A methionine sits amid two phenylalanines and a pair of leucines on a helical stretch of polyhydroxyalkanoic acid synthase from Corallincola, forming a greasy patch with an aspartate nearby. This protein is the target, and its sequence may represent just one domain.

Target: MAAILLVRAHDLGHDKVRELSEKVADKLAEKYGIEWQWQEELLIFTHDGGADGHLRPTEHQLEISIKLGFMLSLFKDSIETSINEQLDRLLS

The starting design, an 87-residue minibinder: QFSRIFRNILRLLREVLEALRKKAREGDKDEIREYARDFRNYLARQKRRYKEARRRGENGEEEEEEEEILEELELELEEELKKILSQ

The binder's first two helices cover target F70, M71, L74 and F75, and the second also reaches target D48. All the structures and changes in binding here come from computation, not experiment.

Round 1 makes two replacements on helix 1, R11S and L12Y, and the modelled interface deteriorates sharply. R11 loses a hydrogen bond to the backbone of target K31, and tyrosine may be too bulky for leucine's place against target M71 and F75. With no reliable pose for the variant, neither can be singled out.

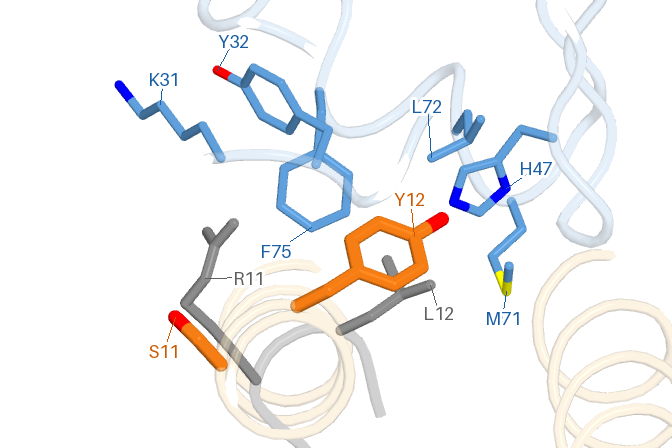
L12Y and R11S near target K31, M71 and F75, with old side chains gray, new ones orange and target residues blue. The close-ups each come from a single predicted structure, whose polar contacts are dashed; the text follows the consensus of the predictions, so the two can differ.

Round 2 tries K23F and Y42D, and is predicted to bind far worse. K23 only grazes target L74, but Y42 on helix 2 lies across target H47, D48, G49 and M71. Aspartate probably gives up that broad surface while placing a negative charge beside D48.

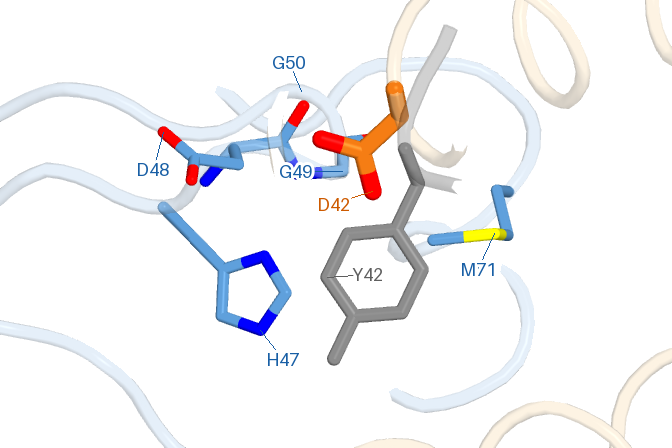
Y42D, overlaid on the earlier pose, with target H47, D48, G49 and M71.

With L12T and D38E, round 3 is predicted to bind much more weakly. Threonine offers less greasy surface than leucine. D38 on helix 2 hydrogen-bonds to the backbone of target F70 and M71, a geometry that glutamate's extra carbon could spoil.

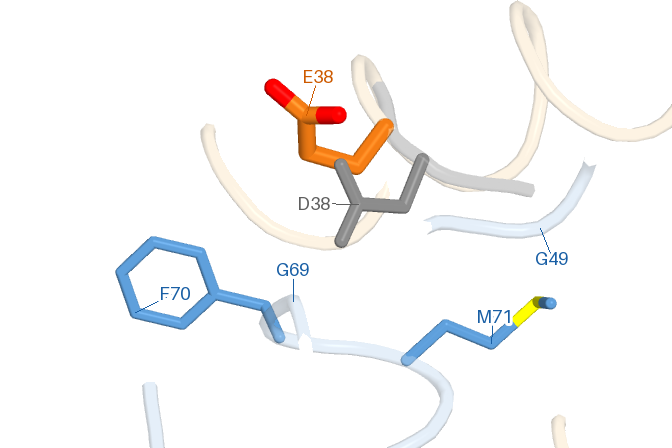
D38E on the earlier pose, beside target F70 and M71.

Round 4 brings R37M and F39N, and the modelled interface deteriorates badly. R37 hardly meets target F70, whereas F39 rests against target M71. Trading that ring for a polar amide seems the likelier cost.

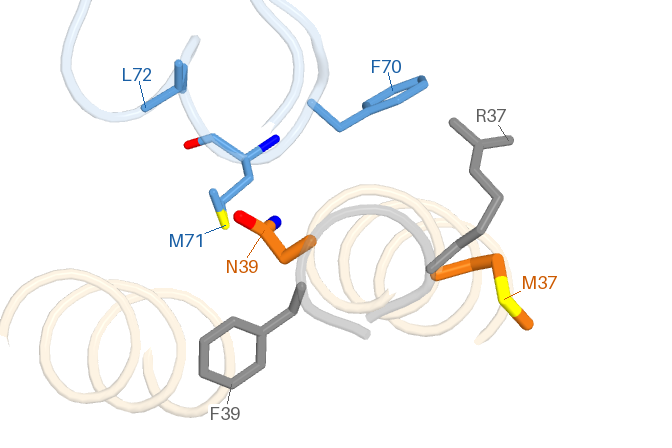
R37M and F39N on the earlier pose, near target F70, M71 and L72.

Round 5 combines V16A and Y35T, and the modelled interface improves. Both side chains shrink: A16 keeps target M71 and F75 but releases L74, and T35 keeps only M71. Elsewhere, binder L12 gains target L72 and binder N8 gains target K31, though binder Q46 loses its hydrogen bond to target D48. Smaller residues may let the helices settle more comfortably. This becomes the working design.

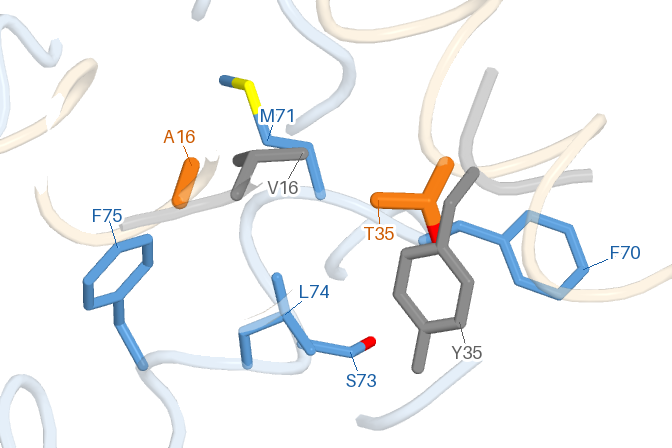
V16A and Y35T facing target F70, M71, L74 and F75.

I9T and L12E follow in round 6, which is predicted to bind far worse. I9 merely brushes target G33, while L12 nestles among target Y32, L72 and F75. Burying a charge there is probably expensive.

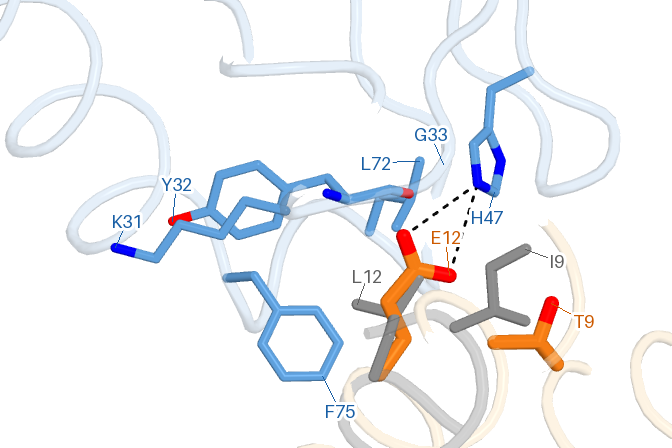
L12E and I9T near target Y32, G33, L72 and F75.

Round 7 pairs A16D with D38E, and predicted binding is much weaker. Aspartate brings a charge to alanine's spot against target M71 and F75, and glutamate may again disturb the backbone hydrogen bonds. Either could account for the loss.

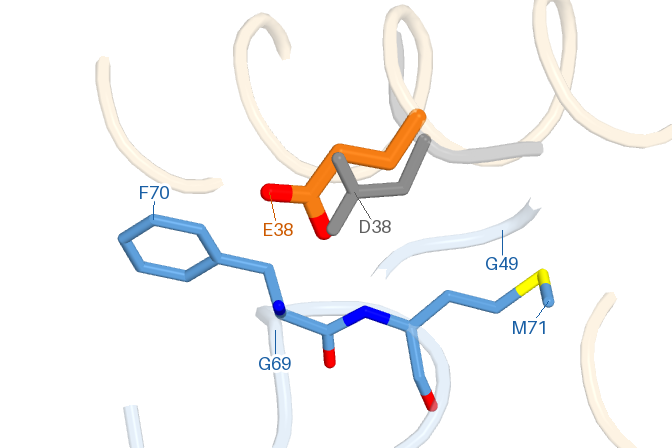
D38E placed on the earlier pose, with target G49, F70 and M71.

In round 8, N8R and R49K leave predicted binding about the same. Position 8 moves its backbone hydrogen bond from target E30 to A29, and lysine retains arginine's salt bridges to target E35 and D48. These look like even trades, and neither is adopted here.

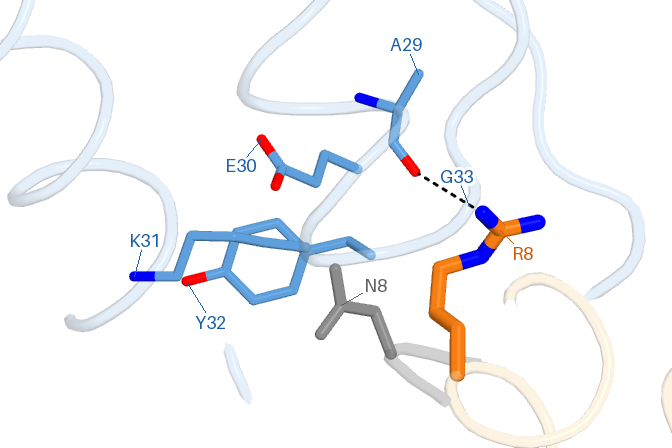
N8R alongside target A29 through G33.

Round 9 introduces T35D and D38H, and the modelled interface deteriorates severely. Position 35 now presents a charge where threonine touches target M71. Histidine is also unlikely to reproduce aspartate's hold on the backbone of target F70 and M71.

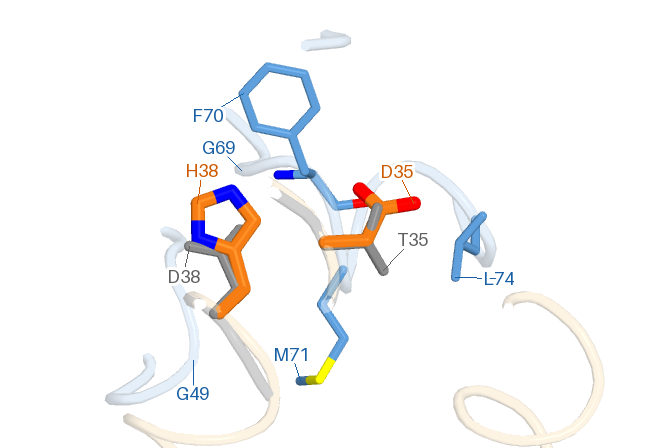
D38H and T35D on the earlier pose, near target F70, M71 and L74.

Round 10, with N41D and R49V, is predicted to bind far more weakly. Valine cannot form R49's salt bridges to target E35 and D48, and position 41, at the fringe of D48, turns negative. Both replacements plausibly make helix 2 less attractive to this acidic area.

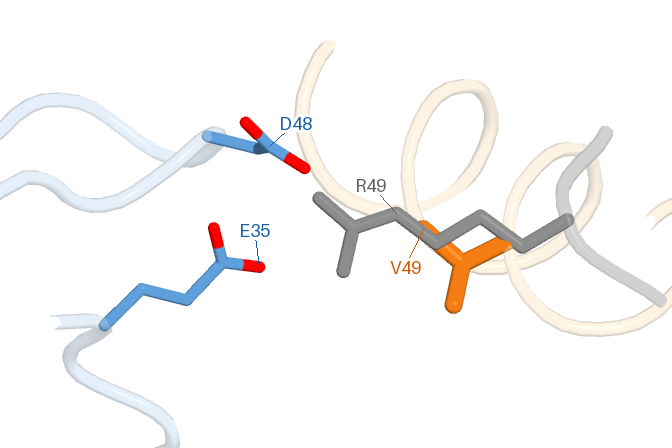
R49V superimposed on the earlier pose, with target E35 and D48.

Round 11 makes A19R and R49K, and the design is predicted to bind more tightly. Where alanine simply touches target L74, arginine lies along L74 and F75 and hydrogen-bonds to the L74 backbone. K49 keeps the salt bridge to target D48 but not E35, and binder T35 picks up target F70 and L74. R19 looks the likelier contributor, though it is not tested alone. Both enter the working design.

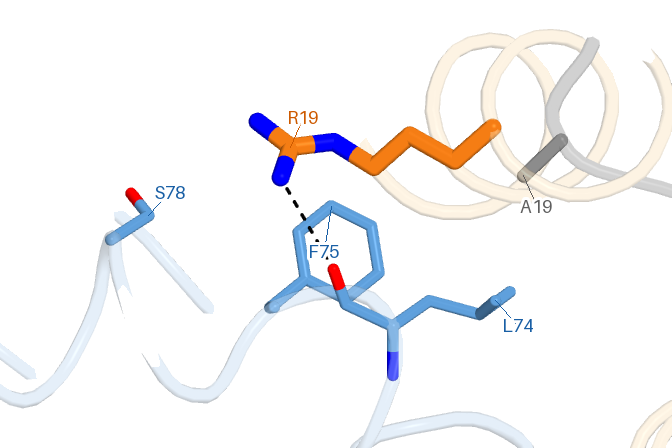
A19R beside target L74, F75 and S78.

N8Q and E34A come in round 12, and the modelled interface improves. N8 by now only skims target A29 and E30, whereas glutamine, one carbon longer, hydrogen-bonds to both backbones. Alanine preserves the contact with target F70, perhaps suiting that ring better than a charge does. Both are carried forward.

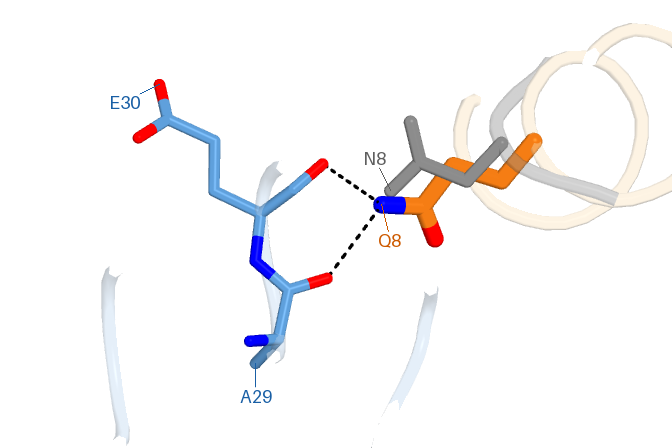
N8Q with target A29 and E30.

Round 13 tests F39I and L81A, and is predicted to bind much worse. Isoleucine may not fill the space F39 occupies against target M71 and L74. L81 on helix 3 has no lasting target contact, so any effect there may come through the binder's fold.

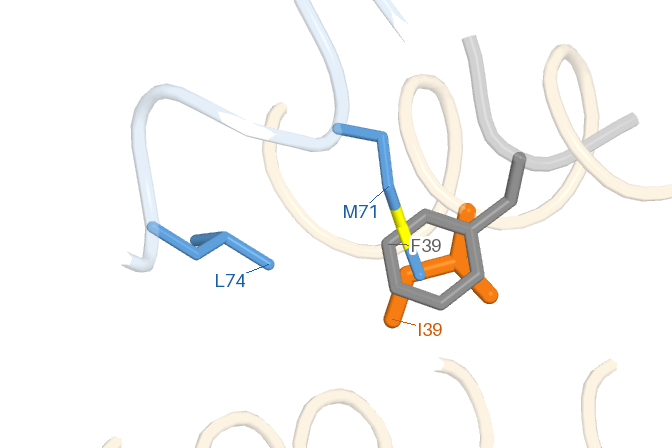
F39I next to target M71 and L74.

In round 14, K23Q and N41G make the modelled interface deteriorate steeply. K23 scarcely reaches target L74 and N41 has no stable partner on the target, so contacts explain little. Glycine might loosen helix 2.

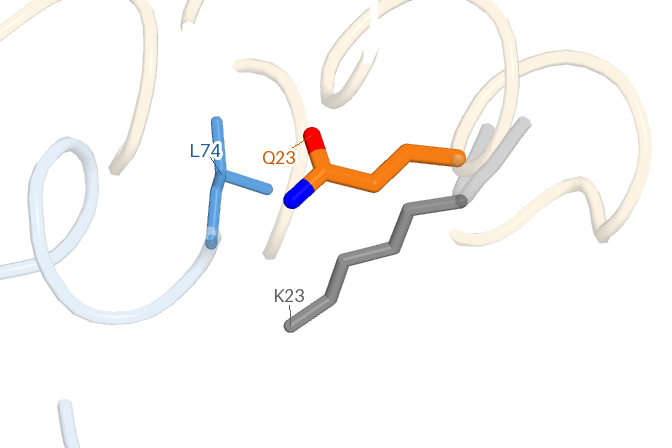
K23Q on the earlier pose, near target L74.

Round 15 couples K23Q with E78D, and predicted binding is again far weaker. E78 on helix 3 makes no regular contact with the target, which raises suspicion about the shared replacement.

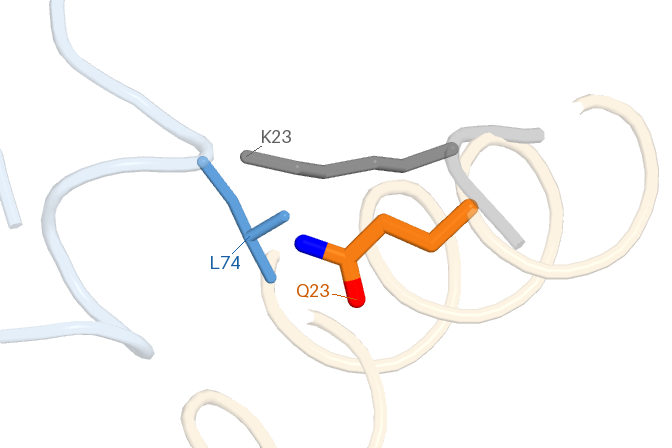
K23Q and target L74, using the earlier pose.

Round 16 joins K23Q to D28S, and the result is predicted to bind far worse. D28 lies in a binder loop without a steady target partner, so the contacts again offer no explanation.

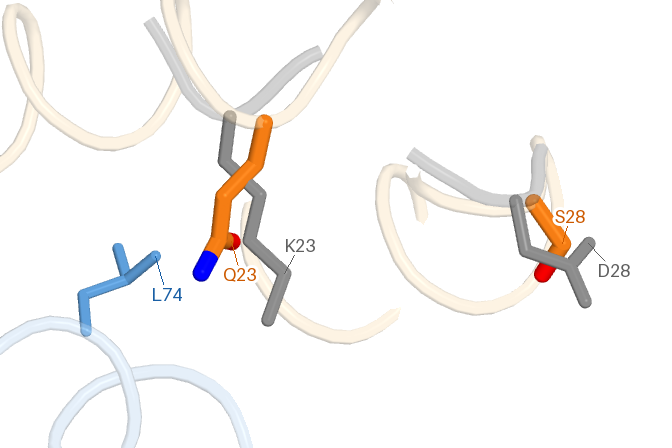
K23Q and D28S, shown with target L74.

With Q46S and E66V in round 17, predicted binding is essentially unchanged. Serine drops Q46's hydrogen bond to target D48, present again in the working design, and position 66 stays off the interface. That bond may be dispensable, or offset as binder A16 and T35 regain target M71. The working design stands.

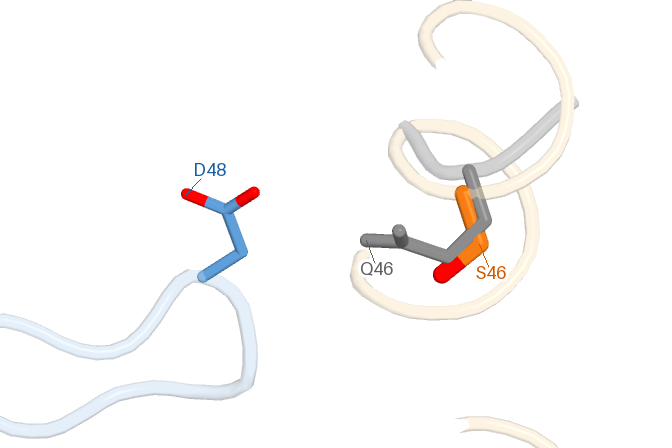
Q46S beside target D48.

Round 18 tries I5K and F39I, and is predicted to bind more weakly. Position 5 has no consistent target contact either way, while I39 holds target M71 but loses L74. Together with round 13, this suggests that phenylalanine's ring spans the patch better.

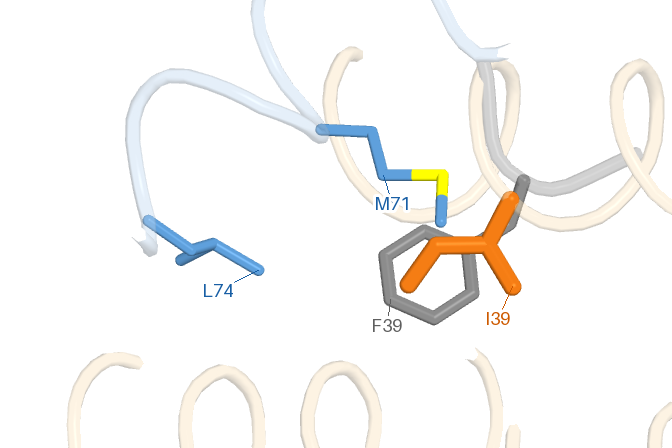
F39I facing target M71 and L74.

Round 19 combines K23Q and R37A, and the modelled interface deteriorates greatly. R37 has no persistent target contact to lose. All four K23Q variants lack a reliable pose, as does the K23F variant, hinting that the lysine matters, perhaps through its charge.

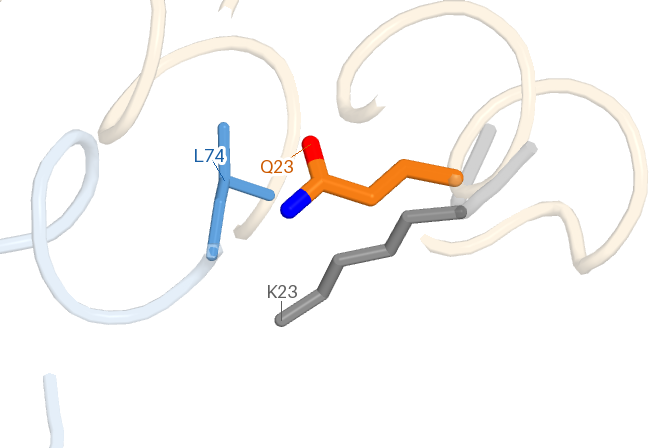
K23Q overlaid on the earlier pose, beside target L74.

The best design is the one from round 12, carrying N8Q, V16A, A19R, E34A, Y35T and R49K. It is predicted to bind far better than the start, with a confidently modelled interface.

Final design: QFSRIFRQILRLLREALERLRKKAREGDKDEIRATARDFRNYLARQKRKYKEARRRGENGEEEEEEEEILEELELELEEELKKILSQ

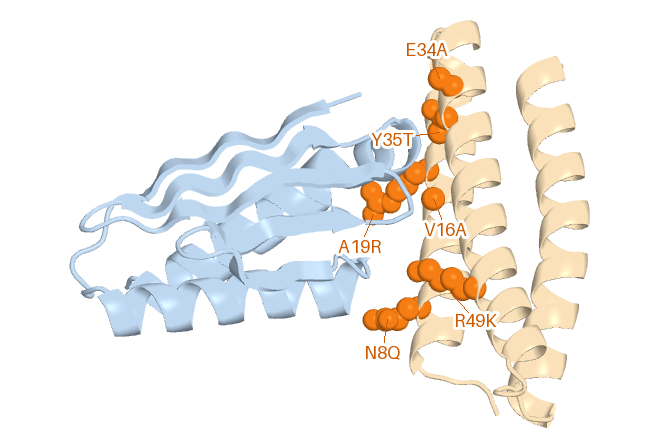
The final complex, with the target pale blue, the binder pale orange and side chains that differ from the start as orange spheres.

For this target, the predictions favor a nonpolar center over F70, M71, L72, L74 and F75. On the binder, that means leucine at 12, phenylalanine at 39 and tyrosine at 42, with small, uncharged residues at 16, 34 and 35. Around them, they favor polar side chains of suitable length to hydrogen-bond with the target's backbone, namely Q8, R19 and D38, and a positive residue at 49 facing target D48.

They disfavor negative charges at binder positions 12, 16, 35 and 42, larger residues at 38, and the loss of the ring at 39 or the charge at 49. Binder K23 also seems worth keeping despite its faint contact. Because every replacement comes paired with another, each preference for a single position remains an inference.